# Fitting a minibinder to adenylyl-sulfate kinase

How does a small protein grip a surface where oily side chains, charges and exposed backbone lie side by side? Burying nonpolar surface is favorable, but polar groups that lose their water need new partners. This site on adenylyl-sulfate kinase from Marinomonas poses that problem to a 79-residue helical binder.

Target sequence: MEQNIGSILWFTGLSGSGKTTLATALAAKLKANGQRAYLLDGDVLRTGLCSDLKFSDKDRRENIRRAGEVAKLLMNEGYIVLCTFISPFNSDRQIVREACPAGRFHEIYVSTPLSICEERDPKGLYAKARGGLIPLFTGIDSPYEKPVEPELEINTNDYTIDEAVNYLLDYVLRVKL

Starting binder: MKYENMSVEEFFKWVMSLSDDEVQELLQDLIEKGKYREYVVKLSKNEKYDDAIDRLMTVIVEKGKDPELKEDMKENRFI

Structure prediction before any mutation:
Amino acid sequence: MEQNIGSILWFTGLSGSGKTTLATALAAKLKANGQRAYLLDGDVLRTGLCSDLKFSDKDRRENIRRAGEVAKLLMNEGYIVLCTFISPFNSDRQIVREACPAGRFHEIYVSTPLSICEERDPKGLYAKARGGLIPLFTGIDSPYEKPVEPELEINTNDYTIDEAVNYLLDYVLRVKL
Amino acid sequence: MKYENMSVEEFFKWVMSLSDDEVQELLQDLIEKGKYREYVVKLSKNEKYDDAIDRLMTVIVEKGKDPELKEDMKENRFI
């Protein structure tokens, strides 16, 4: 039987690395190809399901746990679920991975280096963090733990958006969605 | 300043004893003296102090007058 049983594409990386741009473009192409794709954006969760959460690492972990549970529900309905979270801790991403059947969780490490993300600084957040206005900023005061064995790694300094999306599409085709 | 002579544990206990208005006053002083980031980072070294981090950062977000900063802080933690 060759059915779309659903999968999670979990994008992790620094603020400003390109996660949301890549995931948005990939989702559009998957939908254009007739696939059931769902972009699970952290902004949506923050204003609803996760609006009670505060700023400590404990609540940062809980945000990821809840996001993972939502992603699993959508995956089990047959969606390709694209998740775009910094998700800086390996243990938190591992919990989501271990809750998925083998082969249905795909960690996509957007490995754009801190120096490039900070140079881009598209929303001025790095400048505010360096100025002391945003403590515990990931990559500055708070660690980002690089994935150990991600299914895919993309440095957005090395590719145009179109090139990176095509690289992602090739991966998605190879693993049969 | 009172907090400058405190251990991290003393600072944690003190923050947890304060009212929201007192936390706002503390935050204003910490920001004016360039110590806000430093003290939050000190608290972050041990998860037992997380409630104080939550209290300080929540008061800025909920009681602050800068909605752009409020959104910026939430974005880094949750996106």

All structures and effects described here are computed, not measured. Each step makes three replacements in the baseline, the best design so far.

## Step 1

What do V41I in the binder's helix 3, K74Y in helix 5 and I79H at its tip accomplish?

Prediction: The variant comes out ahead, and all three replacements enter the baseline. His79 keeps the backbone hydrogen bond to target Ile86, and trades packing on Gly42 and Asp43 for a hydrogen bond to Thr20. Tyr74 lies against target Arg46 and Phe55, as lysine did, but a neutral ring plausibly suits a cation and an aromatic neighbor better. Ile41 still touches target Asp141. No single replacement can claim the gain.

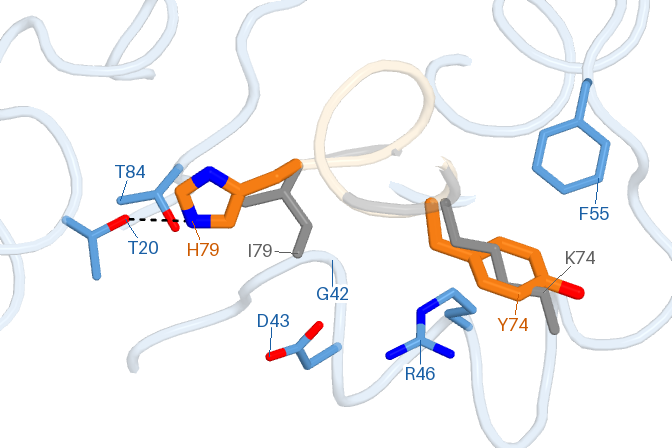
I79H and K74Y near target Thr20, Arg46 and Phe55, with old side chains gray, new ones orange and target residues blue. Throughout, dashed lines are the polar contacts of just the one model drawn; only those that persist from model to model count as bonds in the text.

## Step 2

How does the binder respond to W14F in helix 1, V40S in helix 3 and K65E in a loop?

Prediction: Affinity is expected to fall. Only position 40 steadily touches the target, at Pro135 and Leu136. Serine keeps both contacts but offers a hydroxyl to a nonpolar patch, probably a poorer match than valine. The other replacements could act through the binder's fold.

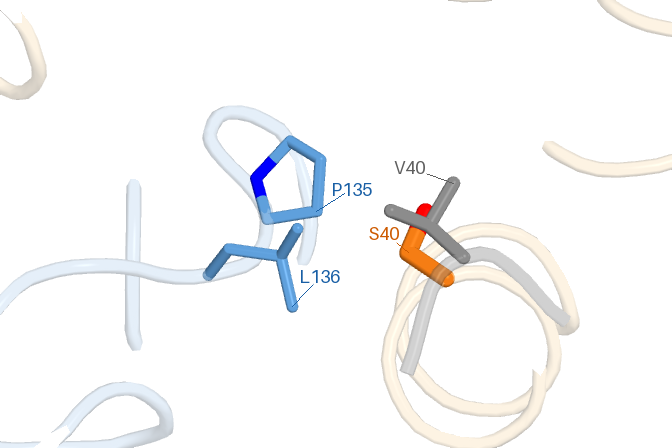
V40S beside target Pro135 and Leu136.

## Step 3

What follows from R37D in helix 3 with E68Y and N76W in helix 5?

Prediction: This design comes out far behind. Asp37 turns a salt bridge with target Asp141 into a meeting of like charges, and Tyr68 gives up the bridge to target Lys128. Trp76 packs against the target's Ile134, Leu136 and Phe137 but lacks asparagine's hydrogen bonds. Added bulk seems unable to pay for the lost polar pairings.

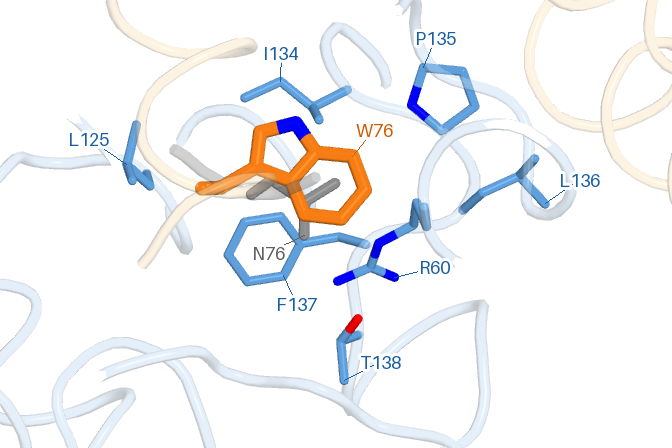
N76W among target Arg60, Ile134, Leu136 and Phe137.

## Step 4

Where do D54K in helix 4 and M73F and R77I in helix 5 leave the design?

Prediction: They are expected to reduce affinity greatly. Lys54 gains a salt bridge to target Asp59 but loses aspartate's hydrogen bonds to the backbone of target Phe55 and Ser56. Backbone NH groups need an acceptor, which lysine cannot supply. Ile77 still packs on target Phe55 and Arg60, yet drops arginine's polar contacts and no longer reaches Leu136. Phe73 adds contact with target Ile134, without rescuing the combination.

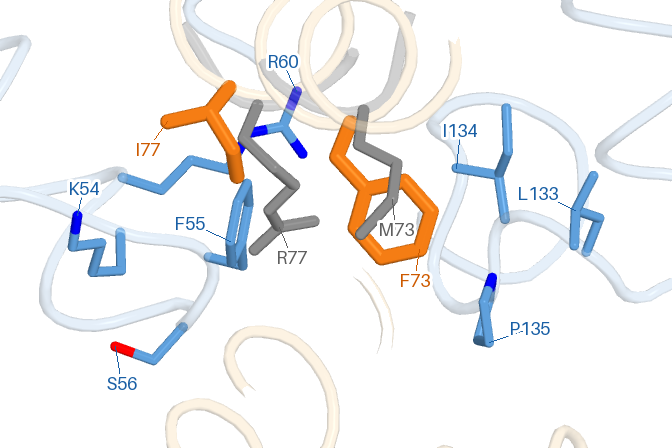
R77I and M73F near target Phe55, Arg60 and Ile134.

## Step 5

What happens when R37L, D54G and E68Y alter three different binder helices?

Prediction: The variant lands far behind, with no reliable placement on the target. Its contacts cannot be read, but the replacements remove the groups that paired with target Asp141, Lys128 and the Phe55–Ser56 backbone. Glycine may also loosen helix 4.

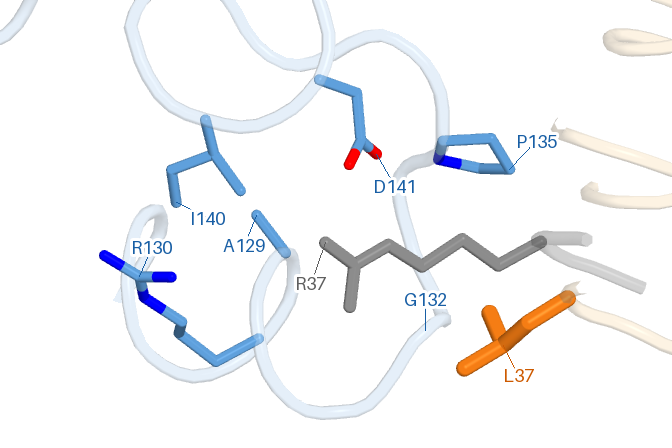
R37L near target Arg130 and Asp141, with the variant superimposed on the baseline's pose.

## Step 6

What is the effect of D72T, N76K and R77E, all in binder helix 5?

Prediction: Together they are expected to reduce affinity. Thr72 stays on target Leu125 but loses the salt bridge to Lys128. Lys76 and Glu77 leave their predecessors' places around target Arg60, the first only grazing Asp43 and the second brushing Ser15, Gly16, Ile86 and Leu125. The end of the helix appears to have slipped from its seat.

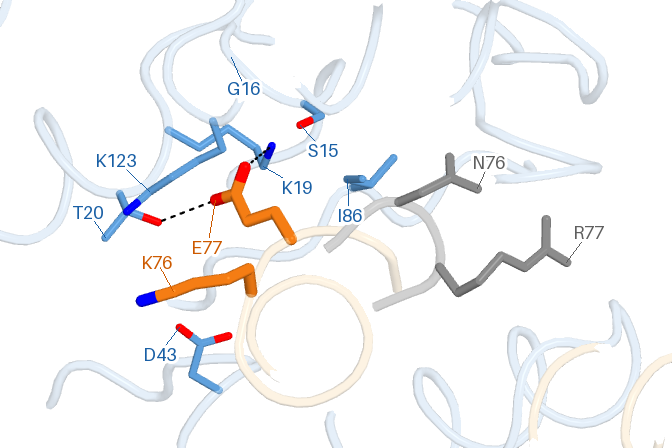
R77E and N76K near target Ser15, Asp43 and Ile86, with the old binder superimposed on the new pose.

## Step 7

How do M1Q at the binder's start, V61I in helix 4 and Y74K in helix 5 fare?

Prediction: A large drop in affinity is expected. The restored Lys74 touches target Arg46 but misses Phe55, putting a positive charge beside another where a ring had covered both residues. Ile61 retains contact with target Phe55, and position 1 has no steady contact. This supports tyrosine at 74, though the replacement is not isolated.

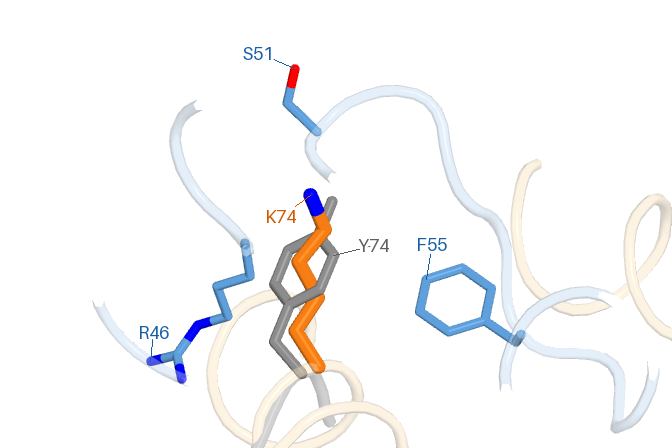
Y74K beside target Arg46 and Phe55.

## Step 8

What comes of S44V in helix 3, V61L in helix 4 and E68S in helix 5?

Prediction: The design finishes far behind, and its position on the target is uncertain. In the baseline, Ser44 touches target Leu136 and Val61 touches Phe55, so larger side chains may crowd those spots. Ser68 also lacks the charge to pair with target Lys128. Without a dependable structure, these remain guesses.

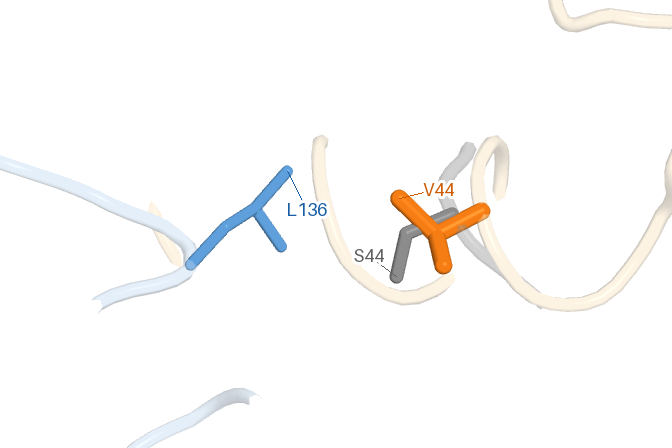
S44V beside target Leu136, with the variant overlaid on the baseline's pose.

## Step 9

How does R37K in helix 3 perform alongside L69F and E71Y in helix 5?

Prediction: The three are expected to reduce affinity sharply. Lys37 preserves the salt bridge to target Asp141 and adds a hydrogen bond to the Ala129 backbone. The visible losses lie elsewhere: Phe69 scarcely reaches target Leu133, where leucine packed, and Tyr71 abandons the bridge to target Arg46. A larger side chain does not guarantee more contact.

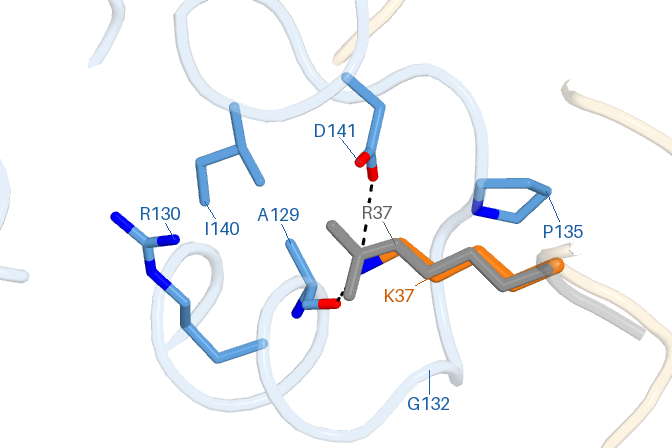
R37K near target Ala129, Gly132 and Asp141.

## Step 10

What do I41L, V61I and F78Y, in binder helices 3, 4 and 5, change?

Prediction: This variant comes out behind. Leu41 and Ile61 keep their target partners, Asp141 and Phe55. Tyr78 retains packing on target Leu53, Lys54 and Asn63 and adds a hydrogen bond to the Lys54 backbone. Binder Ile53 loses touch with target Leu136, but the contacts offer no clear explanation.

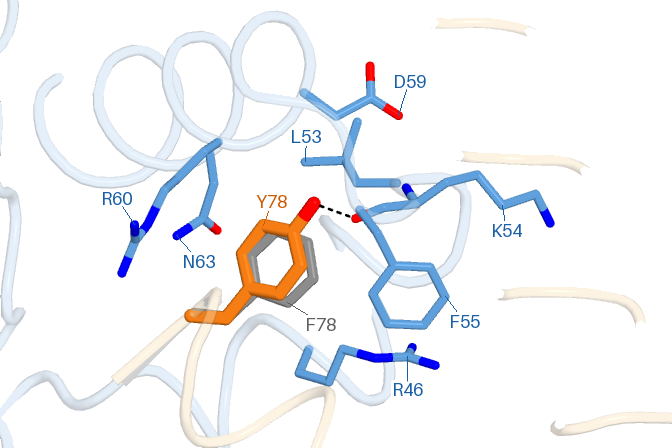
F78Y among target Leu53, Lys54 and Asn63.

## Step 11

What results from V40Y in helix 3, D54L in helix 4 and E68F in helix 5?

Prediction: The design falls far behind, and no trustworthy complex emerges. Leu54 cannot accept hydrogen bonds from the target backbone, and Phe68 cannot form a salt bridge with target Lys128. Tyrosine may also be too large for valine's place against target Pro135 and Leu136.

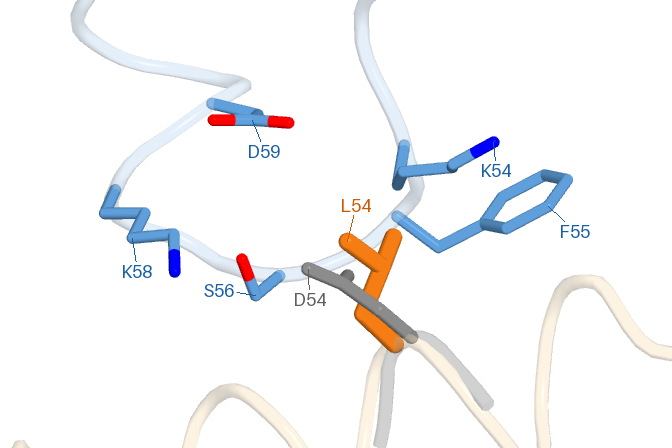
D54L near target Phe55 and Ser56, with the variant superimposed on the baseline's pose.

## Step 12

How does binder helix 5 take E71Q, D72T and F78W?

Prediction: Lower affinity is expected. Neutralizing positions 71 and 72 removes salt bridges to target Arg46 and Lys128. Trp78 adds contact with target Arg46 and Thr72 with Ile134, but binder Asn76 loses its hold on target Ile134 and the Leu136 backbone. The larger ring may disturb its neighbors.

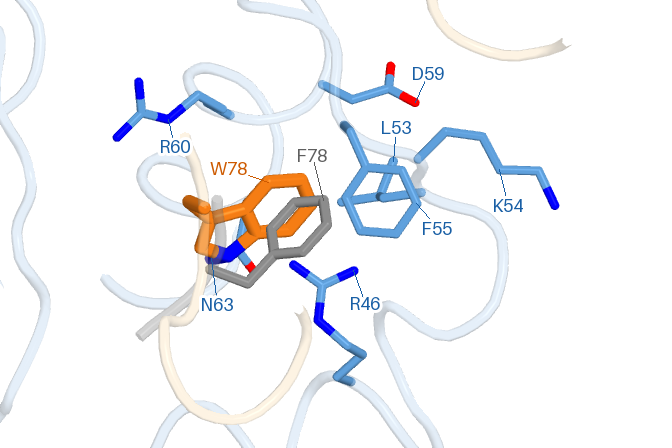
F78W among target Arg46, Leu53, Lys54 and Asn63.

## Step 13

What about Y36G in helix 3, D72I in helix 5 and H79V at the binder's tip?

Prediction: These leave the design behind the baseline. Gly36 has no side chain to cover target Pro135, and binder Val40 loses that contact too. Ile72 packs on target Leu125 and Ile134 but sacrifices the Lys128 salt bridge. Val79 keeps the backbone bond to target Ile86, which needs no particular side chain, and loses the bond to Thr20. Any of these losses could contribute.

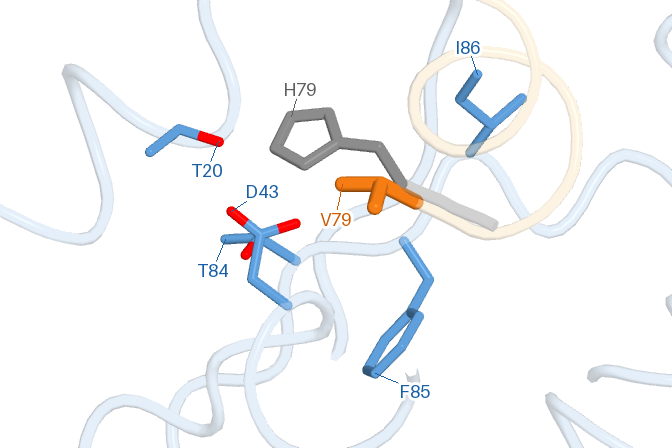
H79V near target Thr20, Asp43 and Ile86.

## Step 14

What do I60Q in helix 4 and M73I and R77F in helix 5 bring?

Prediction: They are expected to enhance affinity, and all three join the baseline. Phe77 gives up arginine's hydrogen bonds and its salt bridge to target Asp57, but packs on Phe55, Arg60 and Leu136 with no like charge beside Arg60. Ile73 touches target Ile134 as well as Phe55. Gln60 bonds to the target's Leu133 backbone, where isoleucine had no steady contact. Fuller packing and the new bond plausibly share the credit.

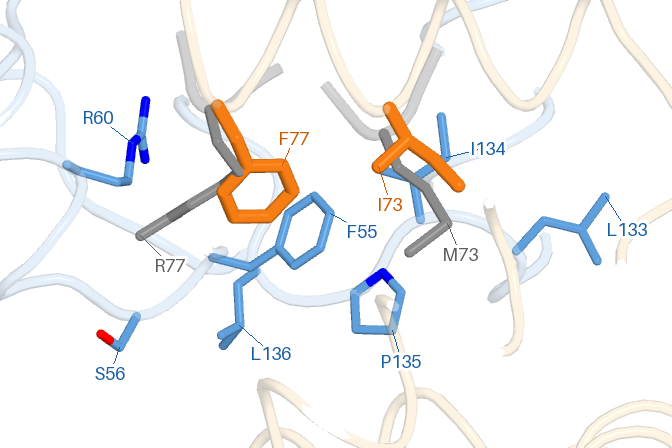
R77F and M73I among target Phe55, Arg60, Ile134 and Leu136.

## Step 15

How do Y36D and S44N in helix 3 combine with F77L in helix 5?

Prediction: The variant comes out far behind. Asp36 leaves target Pro135 and only skims Gly132. Leu77 keeps target Phe55 and Arg60 but, like isoleucine earlier, misses Leu136, suggesting that reach matters here. Asn44 adds a hydrogen bond to target Asp57, apparently too little to compensate.

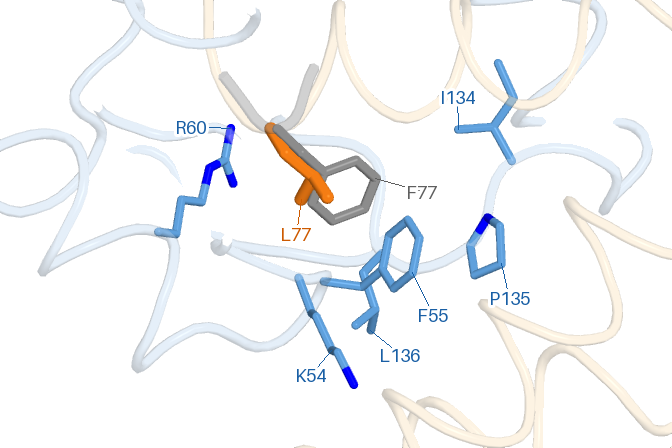
F77L near target Phe55, Arg60 and Leu136.

## What the target wants

The best design comes from step 14 and carries V41I, I60Q, M73I, K74Y, R77F and I79H. It comes out far ahead of the start in the prediction, with a confidently modelled interface.

Final binder: MKYENMSVEEFFKWVMSLSDDEVQELLQDLIEKGKYREYVIKLSKNEKYDDAIDRLMTVQVEKGKDPELKEDIYENFFH

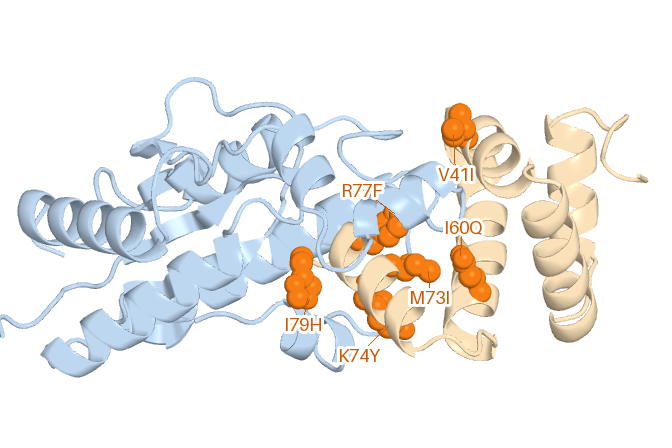
The final complex, with the target pale blue, the binder pale orange and side chains that differ from the start as orange spheres.

Because replacements come in groups, each preference is an inference. The predictions favor nonpolar cover for target Phe55 and the Leu133–Leu136 stretch: rings at binder positions 36, 74, 77 and 78, and moderate aliphatic side chains at 40, 61, 69 and 73.

Around that packing, they favor binder Asp54, Gln60, Asn76 and His79 for hydrogen bonds, mostly to the target's backbone. They also favor Arg37 opposite target Asp141, and acids at 68 and 72 opposite target Lys128.

They discourage removing those polar partners, trading the rings at 36 and 77 for smaller groups, and enlarging positions 61, 69 or 78. An extra contact counts for little if the surrounding fit suffers.